Nanobody recognition of a Bacillaceae GNAT acetyltransferase

A loop lysine, met by an aspartate and several other binder residues, distinguished this site on a GNAT acetyltransferase domain-containing protein from Bacillaceae. All structures and outcomes here were computed, and none was measured.

Target sequence: MSSWEKDGFTLSTEKEYLDSNVIHHFLSVESYWAKGISREKVKKSIEKSSICFGMYEGNPAKGEAKQIGFVRAVTDFVRFAWIMDVFVLPEYRGRGLSKWMMETMIGDSELKEVRKMMLCTYDAHGLYEQYGFQTLDDPEIFMERKV

Starting nanobody: EVQLVESGGGLVQAGGSLRLFCAASGFTLEDYIAAWLRQAPGKRREWVADILSEGYTHYADSVKDRFTISRDNAKNTVSLQMNSLKPEDTAIYFCARAEEGDEFLPPFSERYYDYWGQGTQVTVSS

A model of the two together, with the target as the first chain:
């Protein structure tokens, strides 16, 4: 478990601090990629993620915090990490918080050792390119199976 | 058999109003995302509005404050009230459903939705 503070905001990897209501509402209602997701699926995805970062206004260790952001990774901490469900609540955007969350996640002592990180984005390429993400050189090597 | 059938399209003068309806059969519409999309001649399909199973609604910026999506669970229908119509609203309007969002597809993609209606024409004259 790790924690970082900046300007009255906290980032933490402690899953017990996560507010499942905030996460579910944003994913199911606001996001294009998880619209309509059930509470049960959100809970399971958090549980099965190798690491989650919660962003809070205040300090969740003191019980005086509002969750305002989130990111999770599915990874073995060695070869590959899939970065998912990245958000900062709309009313907290434009303050450099997404950048702080990305910097902190990429610099995490376990995640920084991963050989490759990947994510999908439709509209935030400019944010992620600042951290070395790029579109795939050869997307044809990726295959999907719809279950 | 799952079906979506649109109705209520027609010709209207700029500044006028129309109400579109989408009747669902073979499933309970309330359990799904219901969406309206449109395609103008020579243009790409665009997402217009949707309503989630929990009742939340979303609108494209181009129709915000002019269009209202609503659902009638008793009739198993979704409707689109279109006010202050402009010539640029001229298009074939489609009703579509999805169970949930897709991480790899945007909401204007055909593959985001699993069922579509046949469309209804809306023509706005100046």
């Amino acid at each position: 478990m790790s924690s970082w503070e900046k300007d009255g905001f906290t980032l933490s990897t402690e899953k017990e601090y996560l507010d499942s209501n905030v996460i579910h509402h944003f994913l199911s209602v606001e996001s294009y990629w998880a619209k309509g997701i059930s509470r049960e699926k959100v809970k399971k995805s958090i549980e099965k993620s190798s690491i989650c970062f919660g962003m809070y206004e205040g300090n969740p260790a003191k019980g005086e915090a509002k969750q305002i952001g989130f990111v999770r990774a599915v990874t073995d901490f060695v070869r590959f990490a899939w970065i998912m469900d990245v958000f900062v609540l709309p009313e907290y955007r434009g303050r450099g918080l997404s950048k702080w969350m990305m910097e902190t996640m990429i610099g995490d002592s376990e995640l920084k050792e991963v050989r490759k990180m990947m994510l999908c984005t439709y509209d935030a390429h400019g944010l992620y390119e600042q951290y070395g993400f790029q579109t795939l050189d050869d997307p044809e090597i990726f295959m999907e199976r719809k279950v | 058999e799952v079906q979506l059938v649109e109705s209520g399209g027609g010709l209207v003068q700029a500044g006028g109003s129309l109400r579109l309806f989408c009747a669902a059969s073979g499933f309970t519409l309330e359990d799904y995302i219901a969406a309206w999309l449109r395609q103008a001649p020579g243009k790409r399909r665009e997402w217009v509005a949707d309503i989630l199973s929990e009742g939340y609604t979303h609108y494209a910026d181009s129709v915000k404050d002019r269009f209202t999506i609503s659902r009638d669970n008793a009739k198993n229908t979704v409707s689109l009230q279109m006010n202050s119509l402009k010539p640029e609203d001229t298009a074939i309007y489609f009703c579509a459903r999805a169970e949930e969002g897709d991480e790899f597809l945007p909401p204007f993609s055909e593959r985001y939705y699993d069922y579509w209606g046949q469309g209804t024409q809306v023509t706005v004259s100046s």

Numbering ran sequentially along each chain, without an antibody scheme. The lysine, target K35, formed a salt bridge with binder D50 and a backbone hydrogen bond with binder G101. The binder's CDR2 covered target H25 and V29, while its CDR3 reached from target Y32, W33 and K41 to W82, C120, Y122 and E144. Each variant was made from, and compared with, the best binder so far, called the incumbent.

The first variant combined Y32D and E100G, and predicted binding was weaker. Binder Y32 had made no steady contact, whereas E100 had rested on target G36 and paired with K41. The variant could not be placed reliably. Losing the salt bridge was a plausible cause, although the edits were not separated.

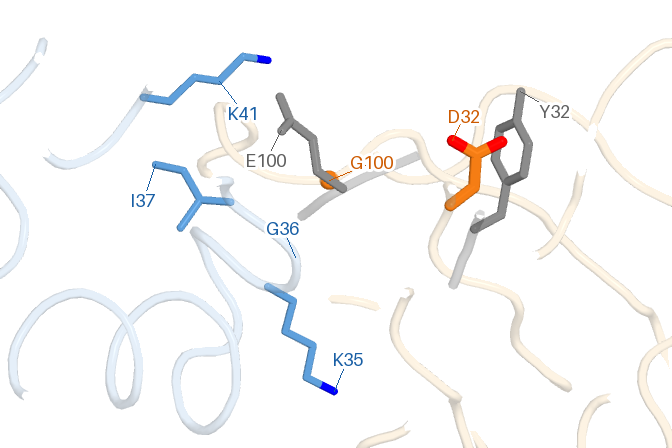
E100G and Y32D with target K35, G36, I37 and K41, showing old side chains in gray, new ones in orange and target residues in blue. Each close-up shows one of several predicted models, with close polar atoms joined by dashes; the description keeps to bonds found in a majority of the models.

L52I with E100Y came out ahead in the prediction. I52 kept the leucine's contacts with target V29 and K35 and added G36. Y100 lay against target G36, I37 and K41, while binder E99 took over the salt bridge to K41. The ring may thus have added packing without sacrificing charge pairing, though either edit could have contributed. Despite lost contacts with target Y32 and Y122, this variant became the incumbent.

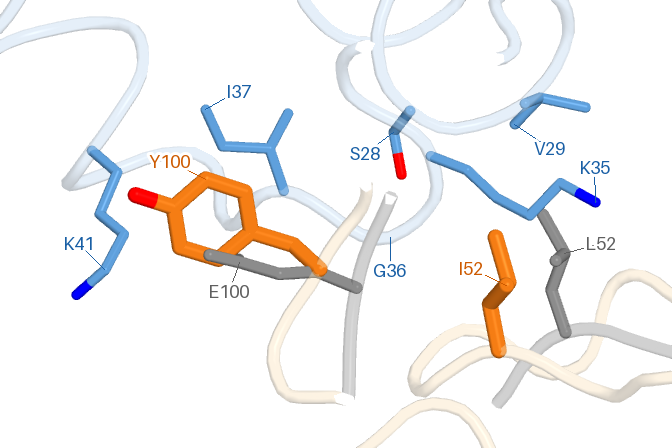
E100Y and L52I with target V29, K35, G36, I37 and K41.

Y56S with Y100W gave a predicted loss. Y56 had covered target H25 and V29, but the small serine only grazed V29. W100 met the same residues as the tyrosine, yet binder E99 lost its bridge to target K41. Either change might have outweighed a restored hydrogen bond from binder Y112 to target Y32.

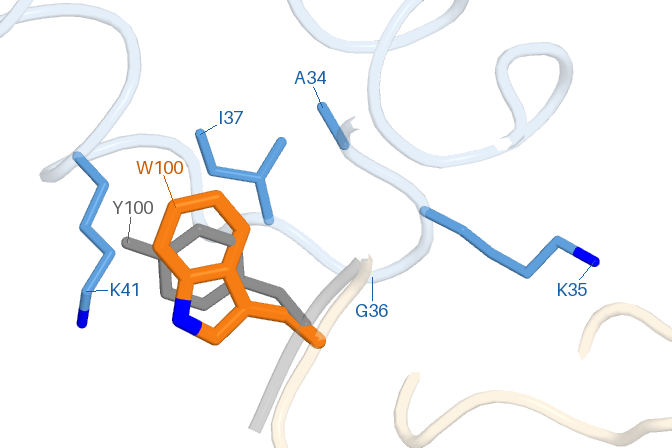
Y100W with target G36, I37 and K41.

With I52L and E103W, the modelled interaction became far weaker, and no dependable pose emerged. E103 had touched target W33 and hydrogen-bonded to W82. Since leucine had already fitted at position 52 in the start, suspicion fell mainly on the bulky tryptophan, which could not accept a hydrogen bond as a carboxylate could.

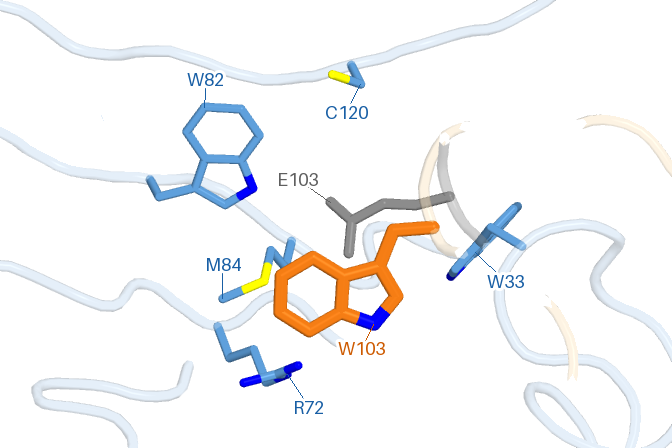
E103W with target W33, R72, W82, M84 and C120.

L105Y and R111T brought a predicted gain, and both were carried forward. Where L105 had lacked a steady partner, Y105 hydrogen-bonded to target E144. T111 gave up the arginine's salt bridge to E144 and only brushed target K146. Binder P107 and Y112 regained target Y32, and binder F108 regained target Y122, suggesting that the pair let CDR3 settle more closely.

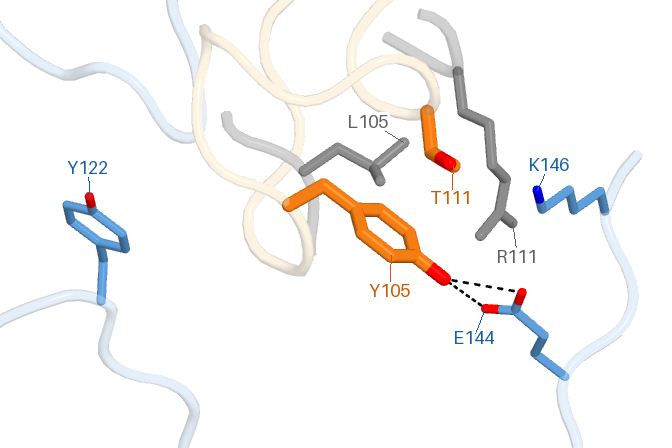
R111T and L105Y with target Y122, E144 and K146.

P107Y was expected to hurt. The tyrosine still lay against target Y32, but binder Y112 lost its hydrogen bond to that residue's backbone. Although binder E103 gained a backbone bond to target W33, proline's constrained ring may have shaped the loop better.

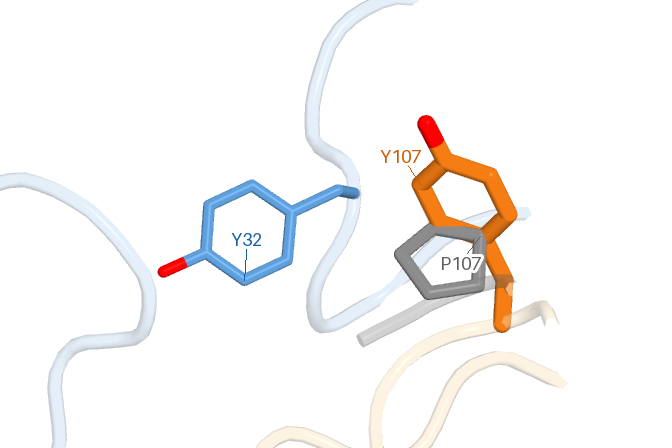
P107Y with target Y32.

G101D produced a large predicted loss. Glycine had bonded backbone to backbone with target K35, and with aspartate the binder's position became uncertain. A carboxylate may have been costly to bury here, or repelled by the acidic residues already in CDR3.

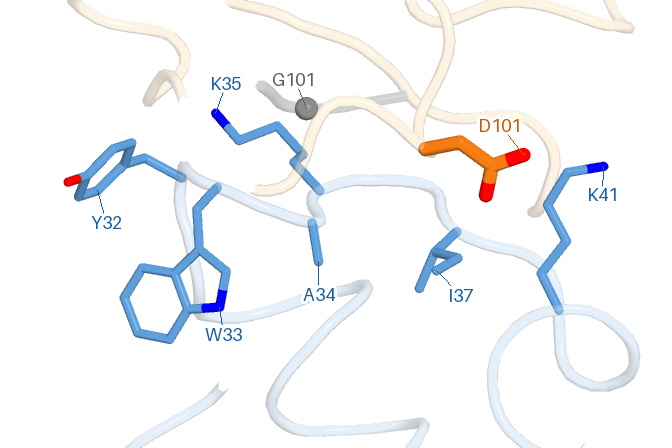
G101D, laid onto the earlier design's pose, with target Y32, W33, A34 and K35.

Y112N left predicted binding about the same, and the incumbent stayed. The shorter asparagine lost the hydrogen bond to the backbone of target Y32, and binder F108 left target Y122. Both contacts therefore appeared dispensable.

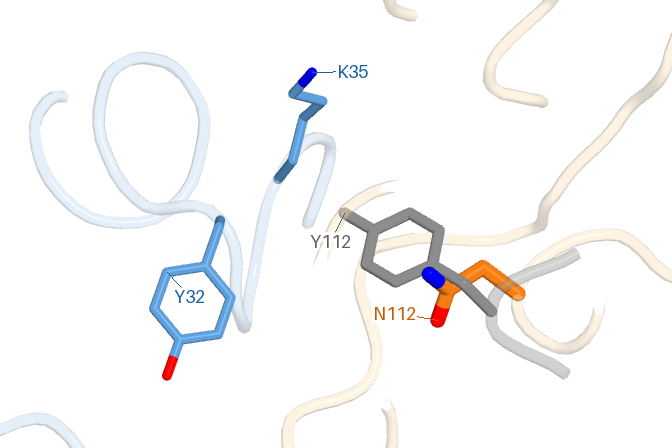
Y112N with target Y32 and K35.

D102F with Y105R came out far behind in the prediction and yielded no trustworthy arrangement. D102 had shared a backbone hydrogen bond with target W33, and Y105 had bonded to target E144. Arginine could in principle have paired with that glutamate, but the possibility did not rescue the variant. Neither edit could be blamed alone.

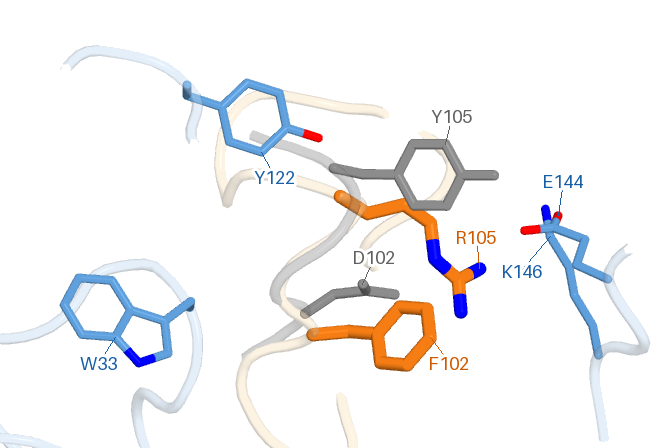
Y105R and D102F with target W33, Y122, E144 and K146.

After G101P and Y112F, predicted binding was much weaker and the pose unresolved. The old residues had bonded to the backbone of target K35 and Y32, respectively. Proline removed an amide hydrogen and restricted the backbone, while phenylalanine removed a hydroxyl. Because Y112N had been tolerated, proline was the likelier cause.

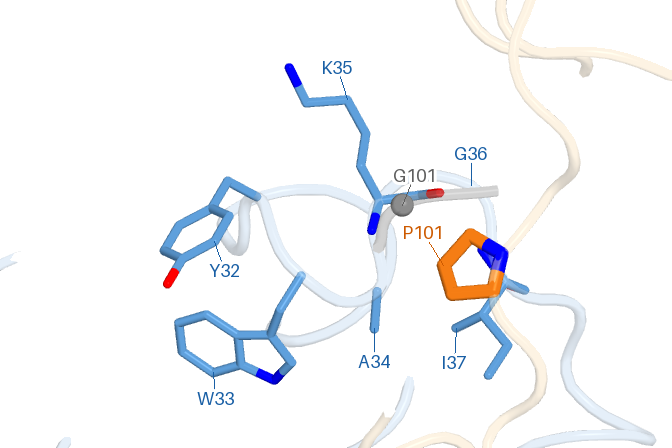
G101P, laid onto the earlier design's pose, with target Y32, W33, A34 and K35.

F104R came out about level in the prediction and was not kept. It exchanged packing against target W82 and C120 for a salt bridge to E144, which lost its bond from binder Y105. Elsewhere, binder E54 paired with target R39 and binder E103 reached target C120. The gains and losses apparently cancelled.

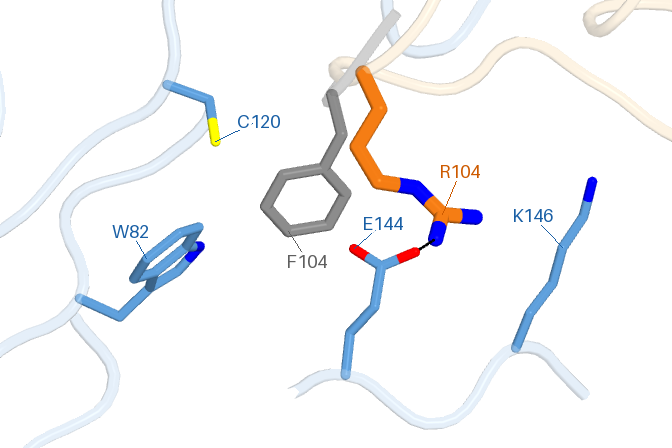
F104R with target W82, C120, E144 and K146.

P107V made the modelled interaction much weaker. Proline had leaned on target Y32, whereas the valine variant could not be positioned with confidence. Since valine was also small and nonpolar, the result pointed, as P107Y had, to proline's hold on backbone shape.

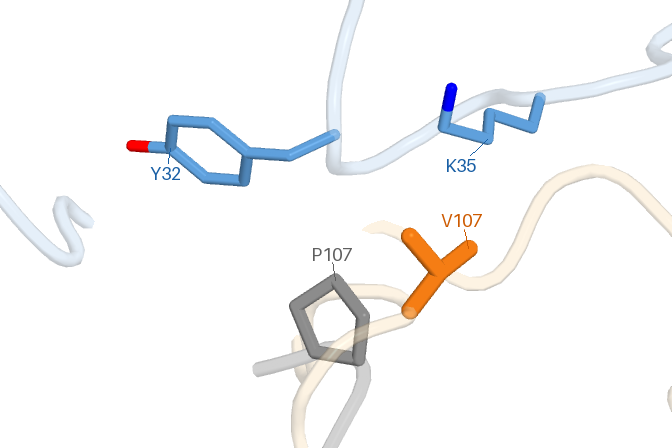
P107V with target Y32 and K35.

I52H with Y112L was expected to hurt greatly. H52 kept contact with target K35 and G36 and added a hydrogen bond to the G36 backbone, but binder D50 lost its salt bridge to K35. Binder positions 107 and 112 also lost target Y32. Given the neutral Y112N result, disruption of the lysine's pairing seemed the better explanation, and several new contacts did not compensate.

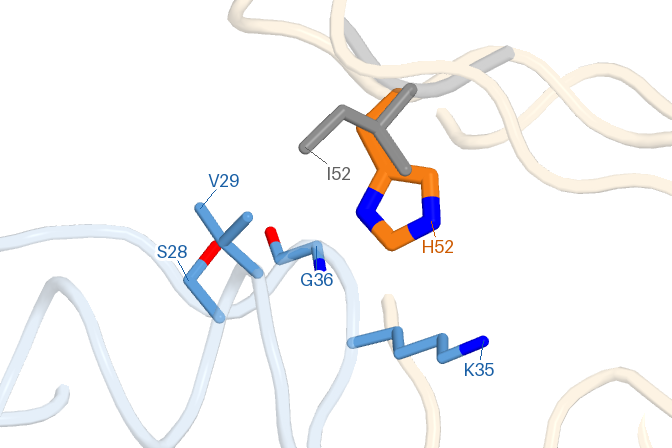
I52H with target S28, V29, K35 and G36.

G101W strengthened predicted binding and entered the incumbent. Tryptophan preserved the backbone bond to target K35 and added packing against that lysine. Binder E103 replaced D102 as the backbone partner of target W33 and also touched C120, while binder Y105 lost its bond to target E144. Position 101 evidently had room, so the aspartate and proline losses probably reflected charge and backbone chemistry more than size.

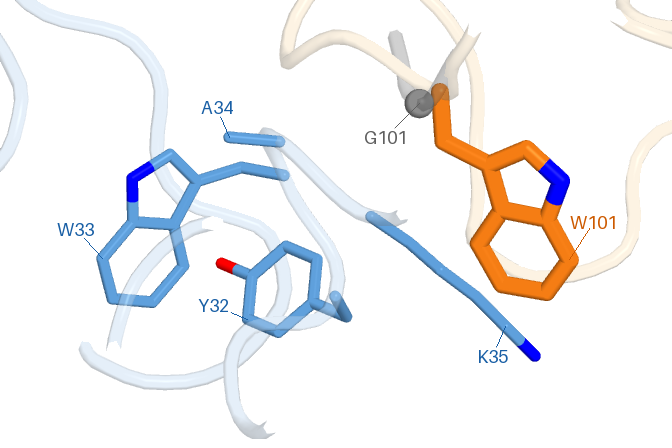
G101W with target Y32, W33, A34 and K35.

Y105L fell far behind in the prediction. The tyrosine had by now come to rest against target K146, and leucine found no lasting contact. This lone reversion suggested that the ring was valuable even without its earlier hydrogen bond, perhaps as a flat surface for the lysine's hydrocarbon chain.

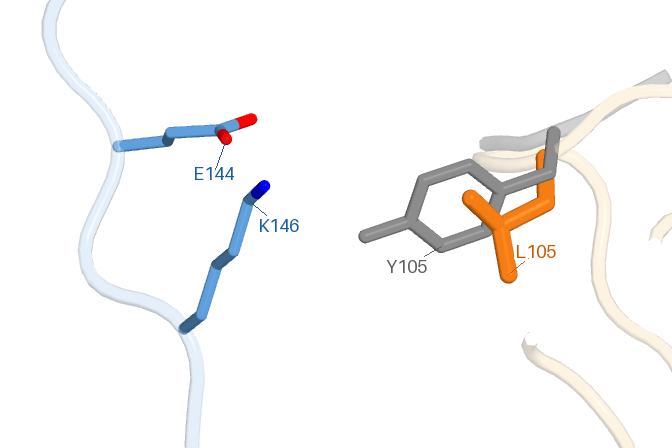
Y105L with target E144 and K146.

Y100F and E103F together caused a large predicted loss and left the pose in doubt. Y100 had covered target G36, I37 and K41, and E103 had engaged target W33 and C120. The first edit removed only a hydroxyl, while the second replaced a charge with a ring. Position 103 again seemed the more likely source, though it was never edited alone.

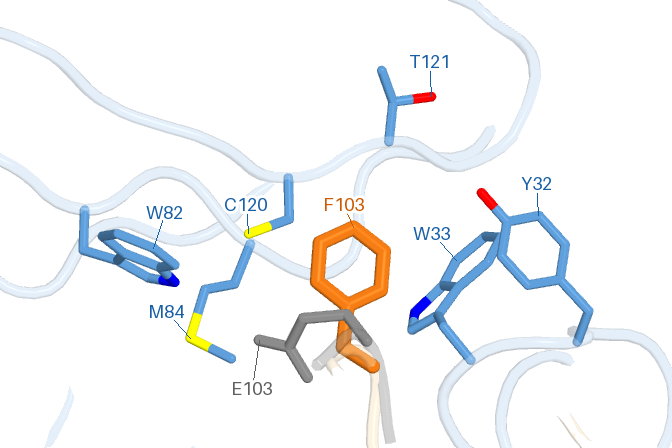
E103F with target W33, W82, M84 and C120.

With E99T and Y105V, predicted binding was far weaker. T99 lost the salt bridge to target K41 and scarcely reached G36, while V105 lost target K146. Both side chains were probably too short, although Y105L suggested that removing the tyrosine might have sufficed.

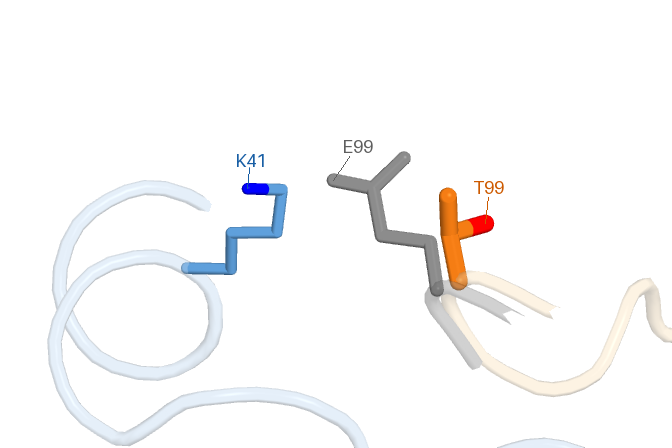
E99T with target K41.

W101D with P107G greatly weakened the modelled interaction, and no reliable complex resulted. W101 had held target K35, and P107 had touched target Y32 and Y122. The edits introduced a charge and a flexible backbone, respectively, and earlier variants at both positions made either a credible cause.

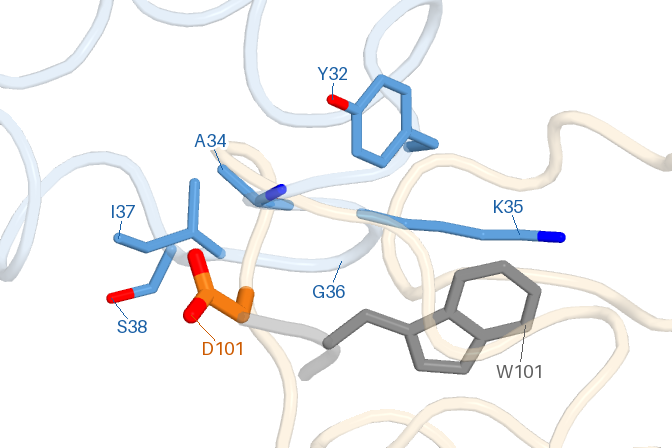
W101D, laid onto the earlier design's pose, with target Y32, A34, K35 and G36.

The best design overall was the incumbent established by G101W, which also carried L52I, E100Y, L105Y and R111T. Its predicted binding was far stronger than that of the start, and its interface was modelled with confidence.

Final nanobody: EVQLVESGGGLVQAGGSLRLFCAASGFTLEDYIAAWLRQAPGKRREWVADIISEGYTHYADSVKDRFTISRDNAKNTVSLQMNSLKPEDTAIYFCARAEYWDEFYPPFSETYYDYWGQGTQVTVSS

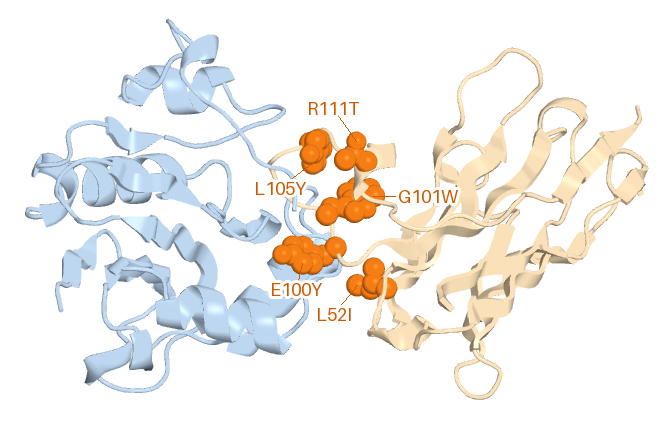
The final complex, with the target in pale blue, the binder in pale orange and side chains that differ from the start as orange spheres.

The predictions favored a binder that surrounded target K35 with an acid at position 50, a branched nonpolar side chain at 52 and a tryptophan at 101 whose backbone remained free to hydrogen-bond. Target K41 was served similarly, by an acid at 99 and a tyrosine at 100. Tyrosine was also favored at 56, against target H25 and V29, and at 105, against target K146, as were proline at 107 and glutamate at 103. Single edits supported the preferences at 101, 105 and 107, while the others rested on paired edits or contacts. Position 104 tolerated arginine, and 112 tolerated asparagine.

The predictions disfavored aspartate or proline at 101, aromatic rings at 103, aliphatic side chains at 105, replacement of P107, and changes that left target K35 or K41 without an acidic partner.